Fitting a nanobody to the strands of a GreA/GreB elongation factor

A patch of beta strands that mixes oily and charged side chains is a tricky thing to bind. A partner has to cover the oily groups, avoid burying charges without compensation, and replace the hydrogen bonds that any exposed backbone makes with water. That is the problem posed by this site on a GreA/GreB family elongation factor from Bradyrhizobium. The structures and binding effects described here are computed, not measured, and may be mistaken.

The target sequence: MISDTTAWSSAVRLGCEVKFVEIGTSHLRRGRLVLPDETRTANCISVLSPIGTALLGLGPGQSIRWTERGRERSLAVLEVRASGVSPQT

The starting nanobody: QVQLQESGGGLVQAGGSLKLSCTASGLTFTIQFLGWFRQIARKKREFVASISIRTGRTNYLDSVKGRFIISRDDAKNTLYLQMNSLKPEDTAVYYCAAIEDDEDNPLLYGEIYWGQGTQVTVSS

The predicted pose of the binder on its target:
Amino acid sequence: MISDTTAWSSAVRLGCEVKFVEIGTSHLRRGRLVLPDETRTANCISVLSPIGTALLGLGPGQSIRWTERGRERSLAVLEVRASGVSPQT
Amino acid sequence: QVQLQESGGGLVQAGGSLKLSCTASGLTFTIQFLGWFRQIARKKREFVASISIRTGRTNYLDSVKGRFIISRDDAKNTLYLQMNSLKPEDTAVYYCAAIEDDEDNPLLYGEIYWGQGTQVTVSS
């Protein structure tokens, strides 16, 4: 039935799992992009949050800068995995 | 403990090439990416290139794609950045990074370990 158990994605979309670095921190972050009412664990990222909005549409190796409440923030995407459709079967 | 030491920086004319090296020690199996970042004067550090340890997949900043090549030599625990067709805007301090991702604990961020940096200066 499902032929793609792990698939890399060219762009961050709803349901993707993302690994990224926020510039200025010394940390890699990972999370899954979800709808705001689906933030059930600490590694869920709402697509309506500032980070979630910044991530949407980025691919691996891409970066974005934005201003949030007078502070410049930026991040770089290292990895994008398509939603984990296969592991649930 | 992770330790990283860069070398190979220097002065080069525009259009020239330079190869950076980064010797790593203390890498644990939770280190999942190695990479290069750079800091242009009076700007924040920016991503340049990364390589996944598990898959070998590489990624590049758009403005260096096709000019820079990241690679590693597992036997020597050494990460490289071959920089070709250098431009004055590539002038920066280049930092080697080892990027941890502990997939066993999804509530923890992974640490990034930095080298001390090596200066690359591209004259016009």

Residues are numbered sequentially along each chain, not by an antibody scheme. The nanobody's CDR3 loop runs along the target strand from Ser26 to Arg30, while CDR1, CDR2 and the framework cover the neighboring surface. Every mutation is in the nanobody. Each mutant is built on and compared with the reference, the best design so far, which is initially the starting sequence.

The first mutant changes Tyr109 to Ile in CDR3, where the tyrosine rests against target His27 and Arg29. Engagement with the target likely fades. The mutant has no reliable pose, so the cause is uncertain, though in this version of the loop the flat ring may be useful support against those side chains.

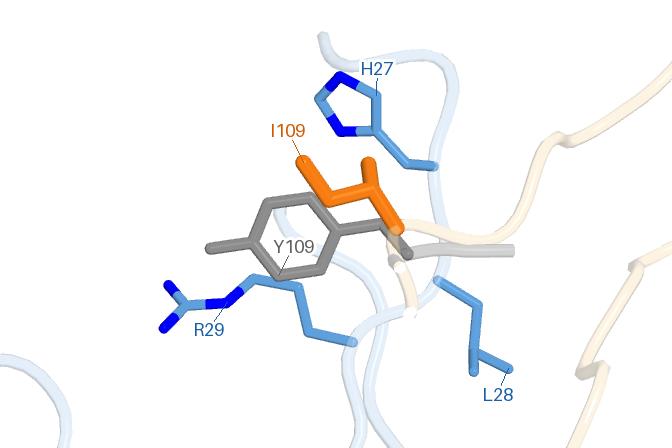
Tyr109 to Ile beside target His27, Leu28 and Arg29, with the old side chain gray, the new one orange and the target's residues blue. These views use one predicted model apiece and draw its polar contacts as dashes; a bond that most other predictions lack is treated as absent in the text.

Next is Asp101 to Glu. This CDR3 aspartate touches target Lys19 and Leu28 and forms salt bridges with Lys19 and Arg30. The predicted affinity trails the reference by a wide margin, and no dependable pose emerges. Since the charge is unchanged, the likely problem is reach: an extra methylene could carry the carboxylate past its place between the positive groups.

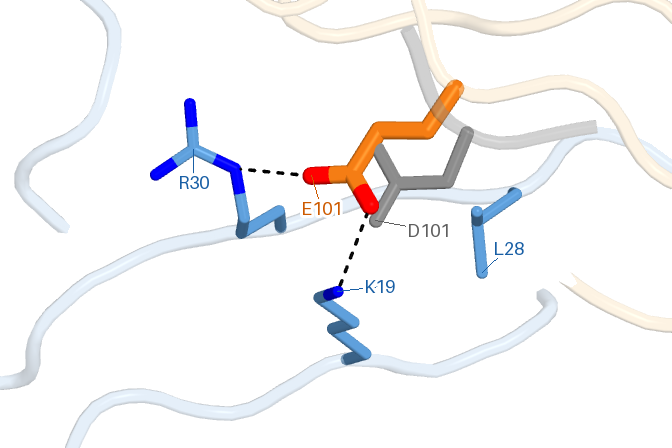
Asp101 to Glu, with target Lys19, Leu28 and Arg30.

Gly110 to Asp alters a CDR3 residue whose backbone hydrogen-bonds to the backbone of target Leu28. The computed effect on binding is strongly unfavorable, and the placement becomes uncertain. Glycine fits tight spaces and adopts backbone angles that other residues resist, and this pairing may need either property.

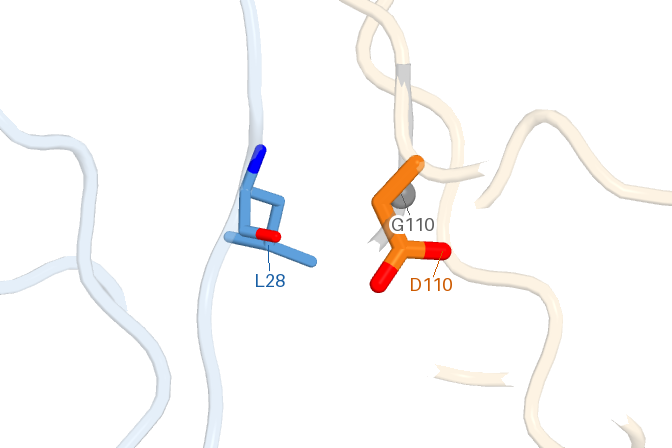
Gly110 to Asp, with target Leu28.

Another mutant combines Tyr109 to His with Gly110 to Arg, replacing both the ring on target His27 and Arg29 and the glycine paired with Leu28. Engagement likely falls sharply. There is no trustworthy pose and the mutations cannot be separated, but a bulky replacement for the glycine is a plausible culprit.

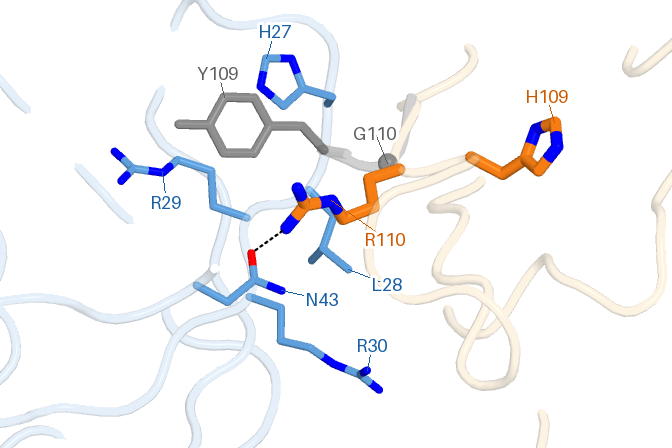
Gly110 to Arg and Tyr109 to His, with target His27 through Arg30 and Asn43.

Tyr109 to His is then paired with Asn59 to Tyr. Asn59, in CDR2, touches target Pro60 and hydrogen-bonds to the backbone of Leu78. The modelled affinity falls short of the reference. His109 keeps the tyrosine's contacts, while Tyr59 lies against target Pro60 and Leu78 and bonds to Glu79. Nanobody Asp62 gains a hydrogen bond to target Gln62, but nanobody Phe33 loses touch with Leu78. The new ring may disturb the packing there, although neither mutation is isolated.

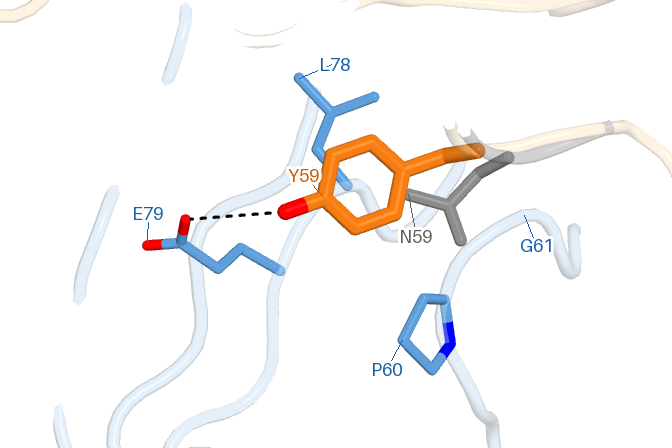
Asn59 to Tyr, with target Pro60, Gly61, Leu78 and Glu79.

Ser50 to Tyr comes with Asn105 to Trp. The CDR2 serine only grazes target Leu78, and the CDR3 asparagine has a backbone hydrogen bond with target Arg30. The predicted effect is unfavorable, with no clear pose. Either large ring might crowd a space that suits a small residue.

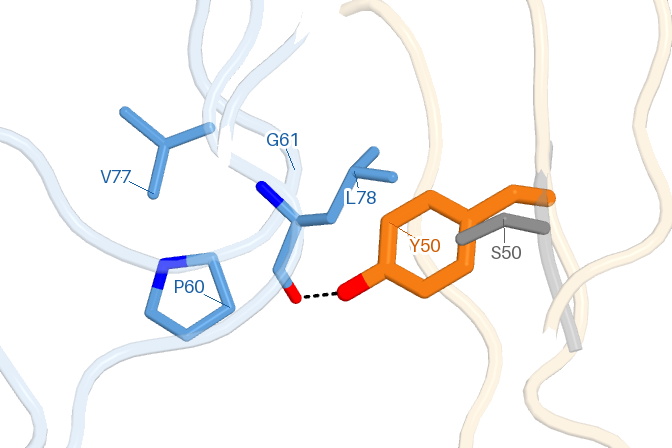
Ser50 to Tyr, with target Pro60, Gly61, Val77 and Leu78.

Tyr109 to Phe with Gly110 to Ser returns to the residues facing target His27, Leu28 and Arg29. Engagement likely weakens a great deal, and the pose is unresolved. Phenylalanine keeps the ring and drops only a hydroxyl, so suspicion falls more on the serine.

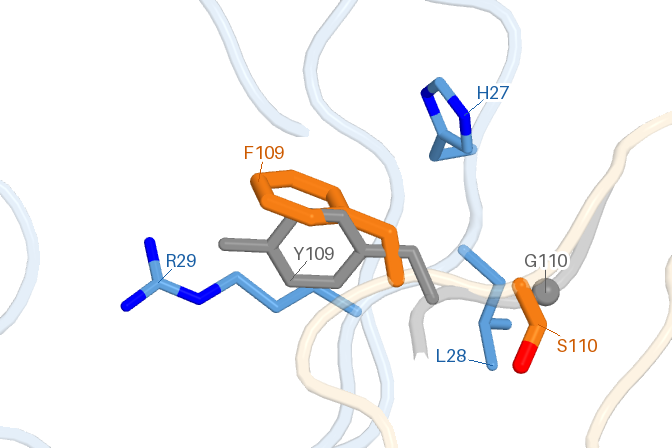
Gly110 to Ser and Tyr109 to Phe, with target His27, Leu28 and Arg29.

Pro106 to Leu changes a CDR3 residue that brushes target Arg30 and Asn43. The expected affinity roughly equals that of the reference. The leucine still skims Arg30. Nanobody Glu103 gains contact with Arg30 and a salt bridge to target Arg81, and nanobody Leu107 gains a backbone hydrogen bond with Arg30. These additions bring no clear benefit, and the proline stays.

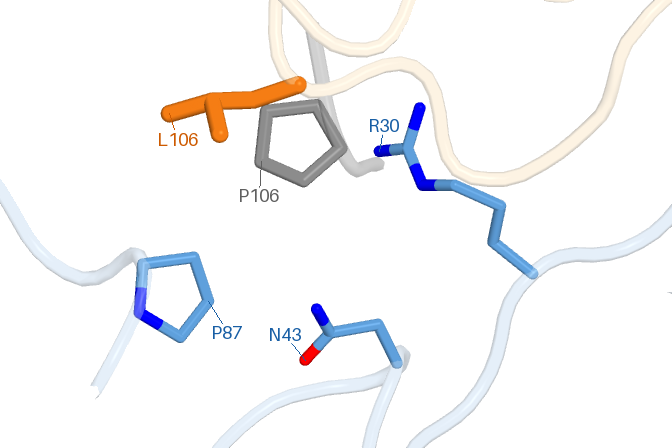
Pro106 to Leu, with target Arg30, Asn43 and Pro87.

Phe33 to Gln replaces a CDR1 ring that sits against target Lys19, Leu78 and Glu79. The prediction is heavily unfavorable, and the mutant cannot be placed with confidence. A polar amide is probably a poor cover for the leucine and the hydrocarbon stems of its charged neighbors.

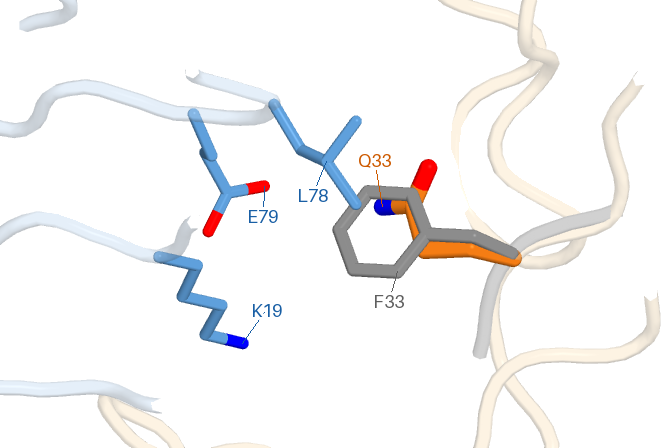
Phe33 to Gln, with the mutant overlaid on the earlier design's pose beside target Lys19, Leu78 and Glu79.

Gly110 to Ser now appears alone, at the backbone pairing with target Leu28. Engagement likely drops steeply, again without a settled pose. Serine is thus enough to account for the earlier result with Phe109, and it suggests that even a small, neutral side chain is too much here.

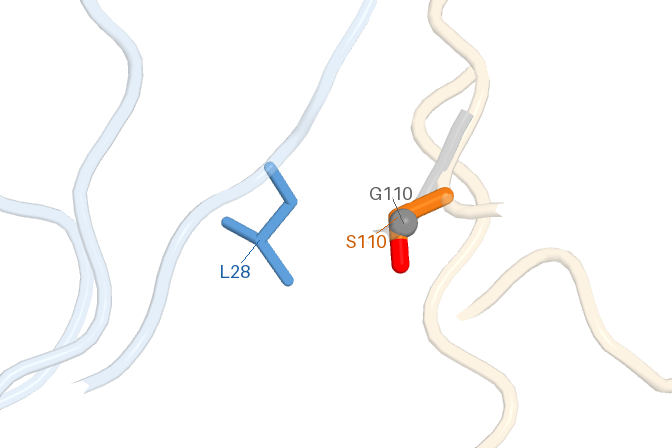
Gly110 to Ser, with target Leu28.

Asp101 to Lys is combined with Leu108 to Lys. The aspartate bridges target Lys19 and Arg30, while the CDR3 leucine makes only glancing contact with Arg30. The predicted affinity lies far below the reference, and no firm pose is found. Both mutations bring positive charge toward positive target residues, so repulsion and the lost salt bridges are a likely explanation.

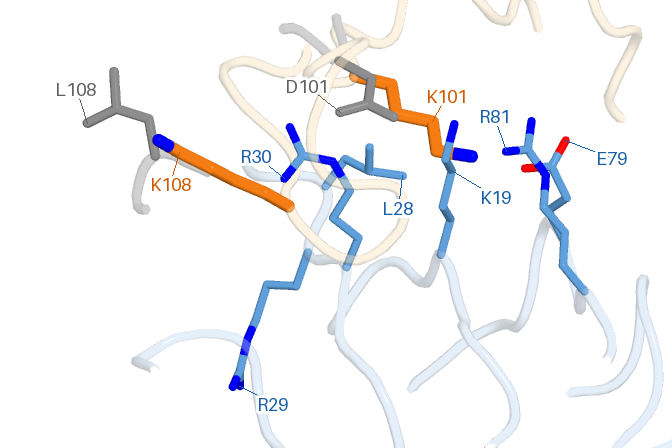
Asp101 to Lys and Leu108 to Lys, overlaid on the earlier design's pose near target Lys19, Arg29 and Arg30.

Leu108 to Pro changes that same lightly touching leucine beside target Arg30. The computed effect on binding is favorable, and this mutant becomes the reference. Pro108 makes a backbone-to-backbone hydrogen bond with Arg30 and nestles against target Arg30, Ala42 and Asn43, while nanobody Tyr109 lets go of His27. Proline's ring restricts the backbone and may hold its carbonyl in position to extend the pairing along the target strand.

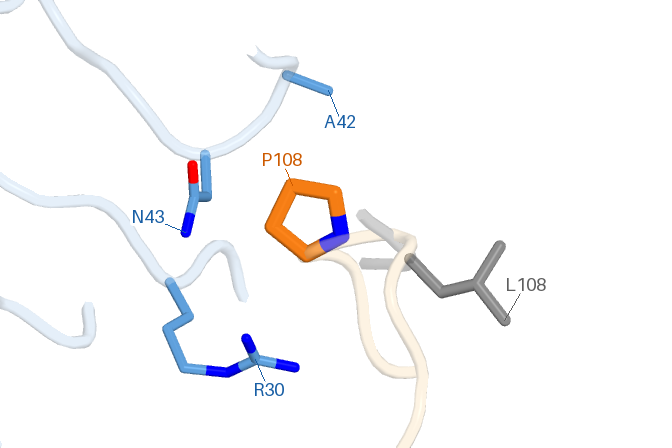
Leu108 to Pro, with the old binder overlaid on the new pose beside target Arg30, Ala42 and Asn43.

On this background, Arg54 to His is joined by Gly110 to Trp. The CDR2 arginine lies near the like charges of target Lys19 and Arg81, and the glycine pairs with Leu28. Engagement likely declines severely, with no credible pose. Any relief of repulsion at position 54 is probably swamped by putting the largest side chain where even serine fares badly.

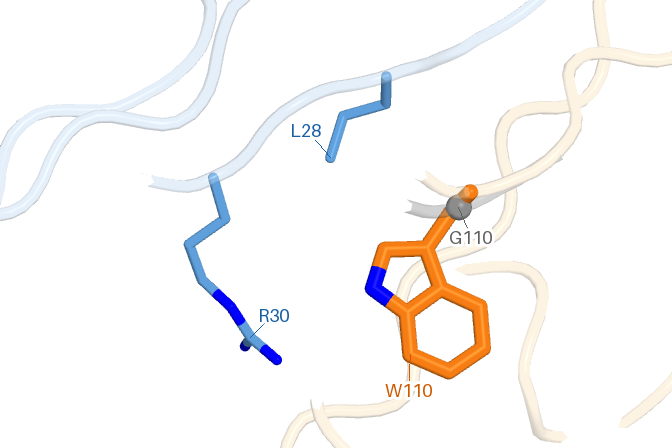
Gly110 to Trp, with target Leu28 and Arg30.

Gln32 to Leu comes with Glu100 to Asn. The CDR1 glutamine hydrogen-bonds to target Lys19, and the CDR3 glutamate scarcely reaches target Leu28. The modelled affinity lags far behind the reference, and the pose is uncertain. Leucine's side chain cannot hydrogen-bond and asparagine removes a negative charge, but this mutant cannot tell us which matters.

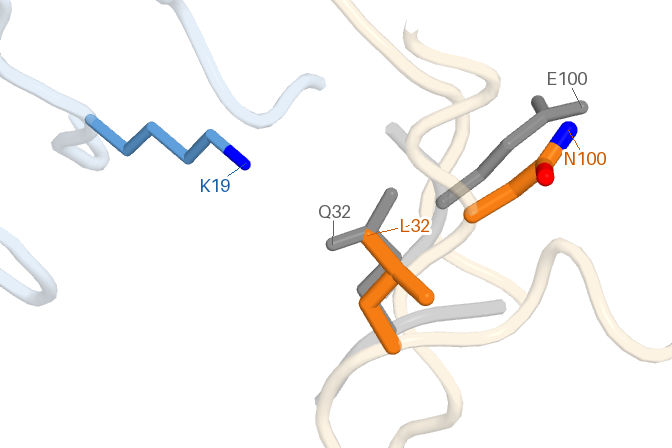
Gln32 to Leu and Glu100 to Asn, with target Lys19.

Glu100 to Val changes only that glutamate, with its marginal contact to target Leu28. The predicted effect is very unfavorable, and no convincing pose remains. Direct contacts do not explain this. The glutamate may help shape CDR3, or supply negative charge near a positive part of the target.

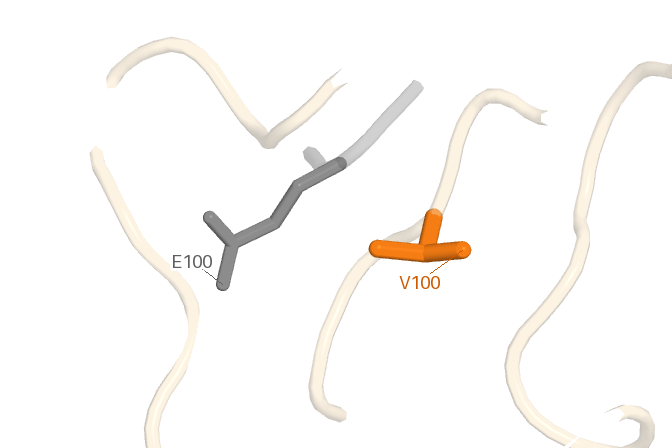
Glu100 to Val, with no target residue close enough to be drawn.

Leu107 to Ile is paired with Tyr109 to Ile. In the reference, the leucine just brushes target Arg30 and the tyrosine lies on Arg29. Engagement likely intensifies, and both mutations are carried forward. Ile107 remains at the fringe of Arg30, while Ile109 settles against target His27. The same mutation at 109 fared worse in the starting design, so its value seems to depend on its neighbors. Pro108, Ile107 or both may set up the loop for a branched, strand-favoring residue.

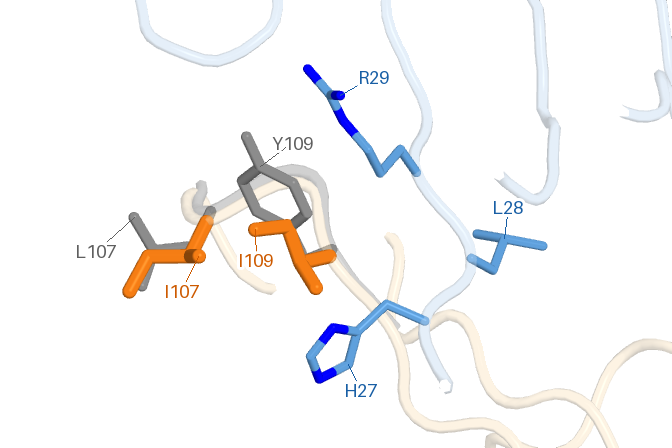
Tyr109 to Ile and Leu107 to Ile, with target His27, Leu28 and Arg29.

Asn59 to Ile comes with Asp101 to Tyr. The asparagine now touches target Pro60 and Gly61 and bonds to the Leu78 backbone, and the aspartate still bridges Lys19 and Arg30. The expected affinity is much lower than that of the reference, with no reliable pose. Losing the carboxylate could be enough to explain this, which leaves the effect of Ile59 unknown.

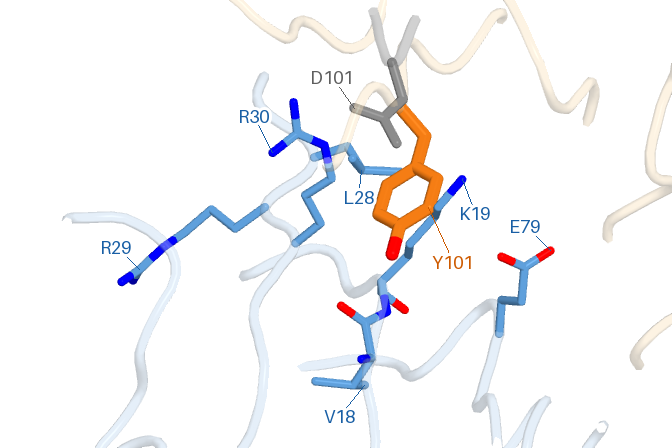
Asp101 to Tyr, overlaid on the earlier design's pose near target Lys19, Leu28 and Arg30.

Asn59 to Ser is combined with Ile112 to Val. The asparagine contacts target Pro60, Gly61 and Leu78, while the CDR3 isoleucine rests on target Val21, Ser26 and His27 and pairs its backbone with Ser26. The prediction is favorable, and this mutant becomes the reference. Val112 keeps all of those contacts, and Ser59 retains only Pro60. Nanobody Thr55 now reaches target Trp8 and nanobody Ile99 reaches Val21. Nanobody Gln32 loses its bond to Lys19, and nanobody Glu103 is no longer close to the like charge of target Glu79. Smaller side chains may let the surfaces settle together, but neither mutation can be credited alone.

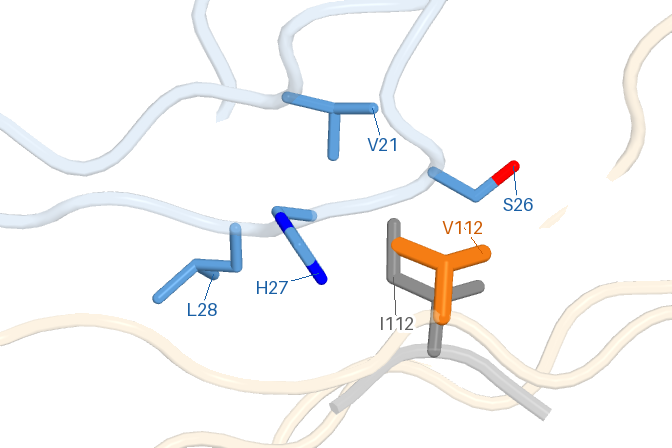
Ile112 to Val, with target Val21, Ser26, His27 and Leu28.

The best design overall carries Asn59 to Ser, Leu107 to Ile, Leu108 to Pro, Tyr109 to Ile and Ile112 to Val. It is predicted to bind far better than the starting nanobody, with a confidently modelled interface.

Its sequence: QVQLQESGGGLVQAGGSLKLSCTASGLTFTIQFLGWFRQIARKKREFVASISIRTGRTSYLDSVKGRFIISRDDAKNTLYLQMNSLKPEDTAVYYCAAIEDDEDNPIPIGEVYWGQGTQVTVSS

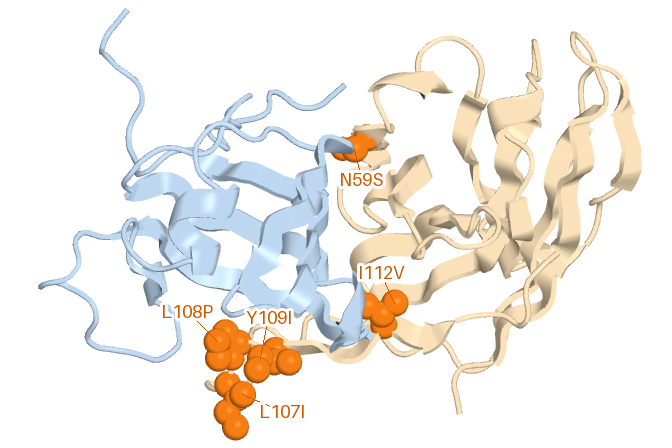
The final complex, with the target pale blue, the nanobody pale orange and the side chains that differ from the start as orange spheres.

For this target, the predictions favor a CDR3 that pairs backbone to backbone with Ser26, Leu28 and Arg30, using a branched hydrophobic residue at nanobody position 112, glycine at 110 and proline at 108. Isoleucine at 109 suits target His27 in the company of Ile107 and Pro108. Target Lys19 and Arg30 call for a short carboxylate, Asp101, with nanobody Glu103 also pairing with Lys19. The oily surface around target Val21, Leu28 and Leu78 is covered by nanobody Phe33, Phe37, Phe47 and Ile99, and a small residue at nanobody position 59 sits comfortably by target Pro60.

The predictions argue against adding a side chain at nanobody position 110, lengthening or removing the acid at 101, and swapping the ring at 33 for a polar amide. They also favor keeping Glu100, even though it hardly touches the target.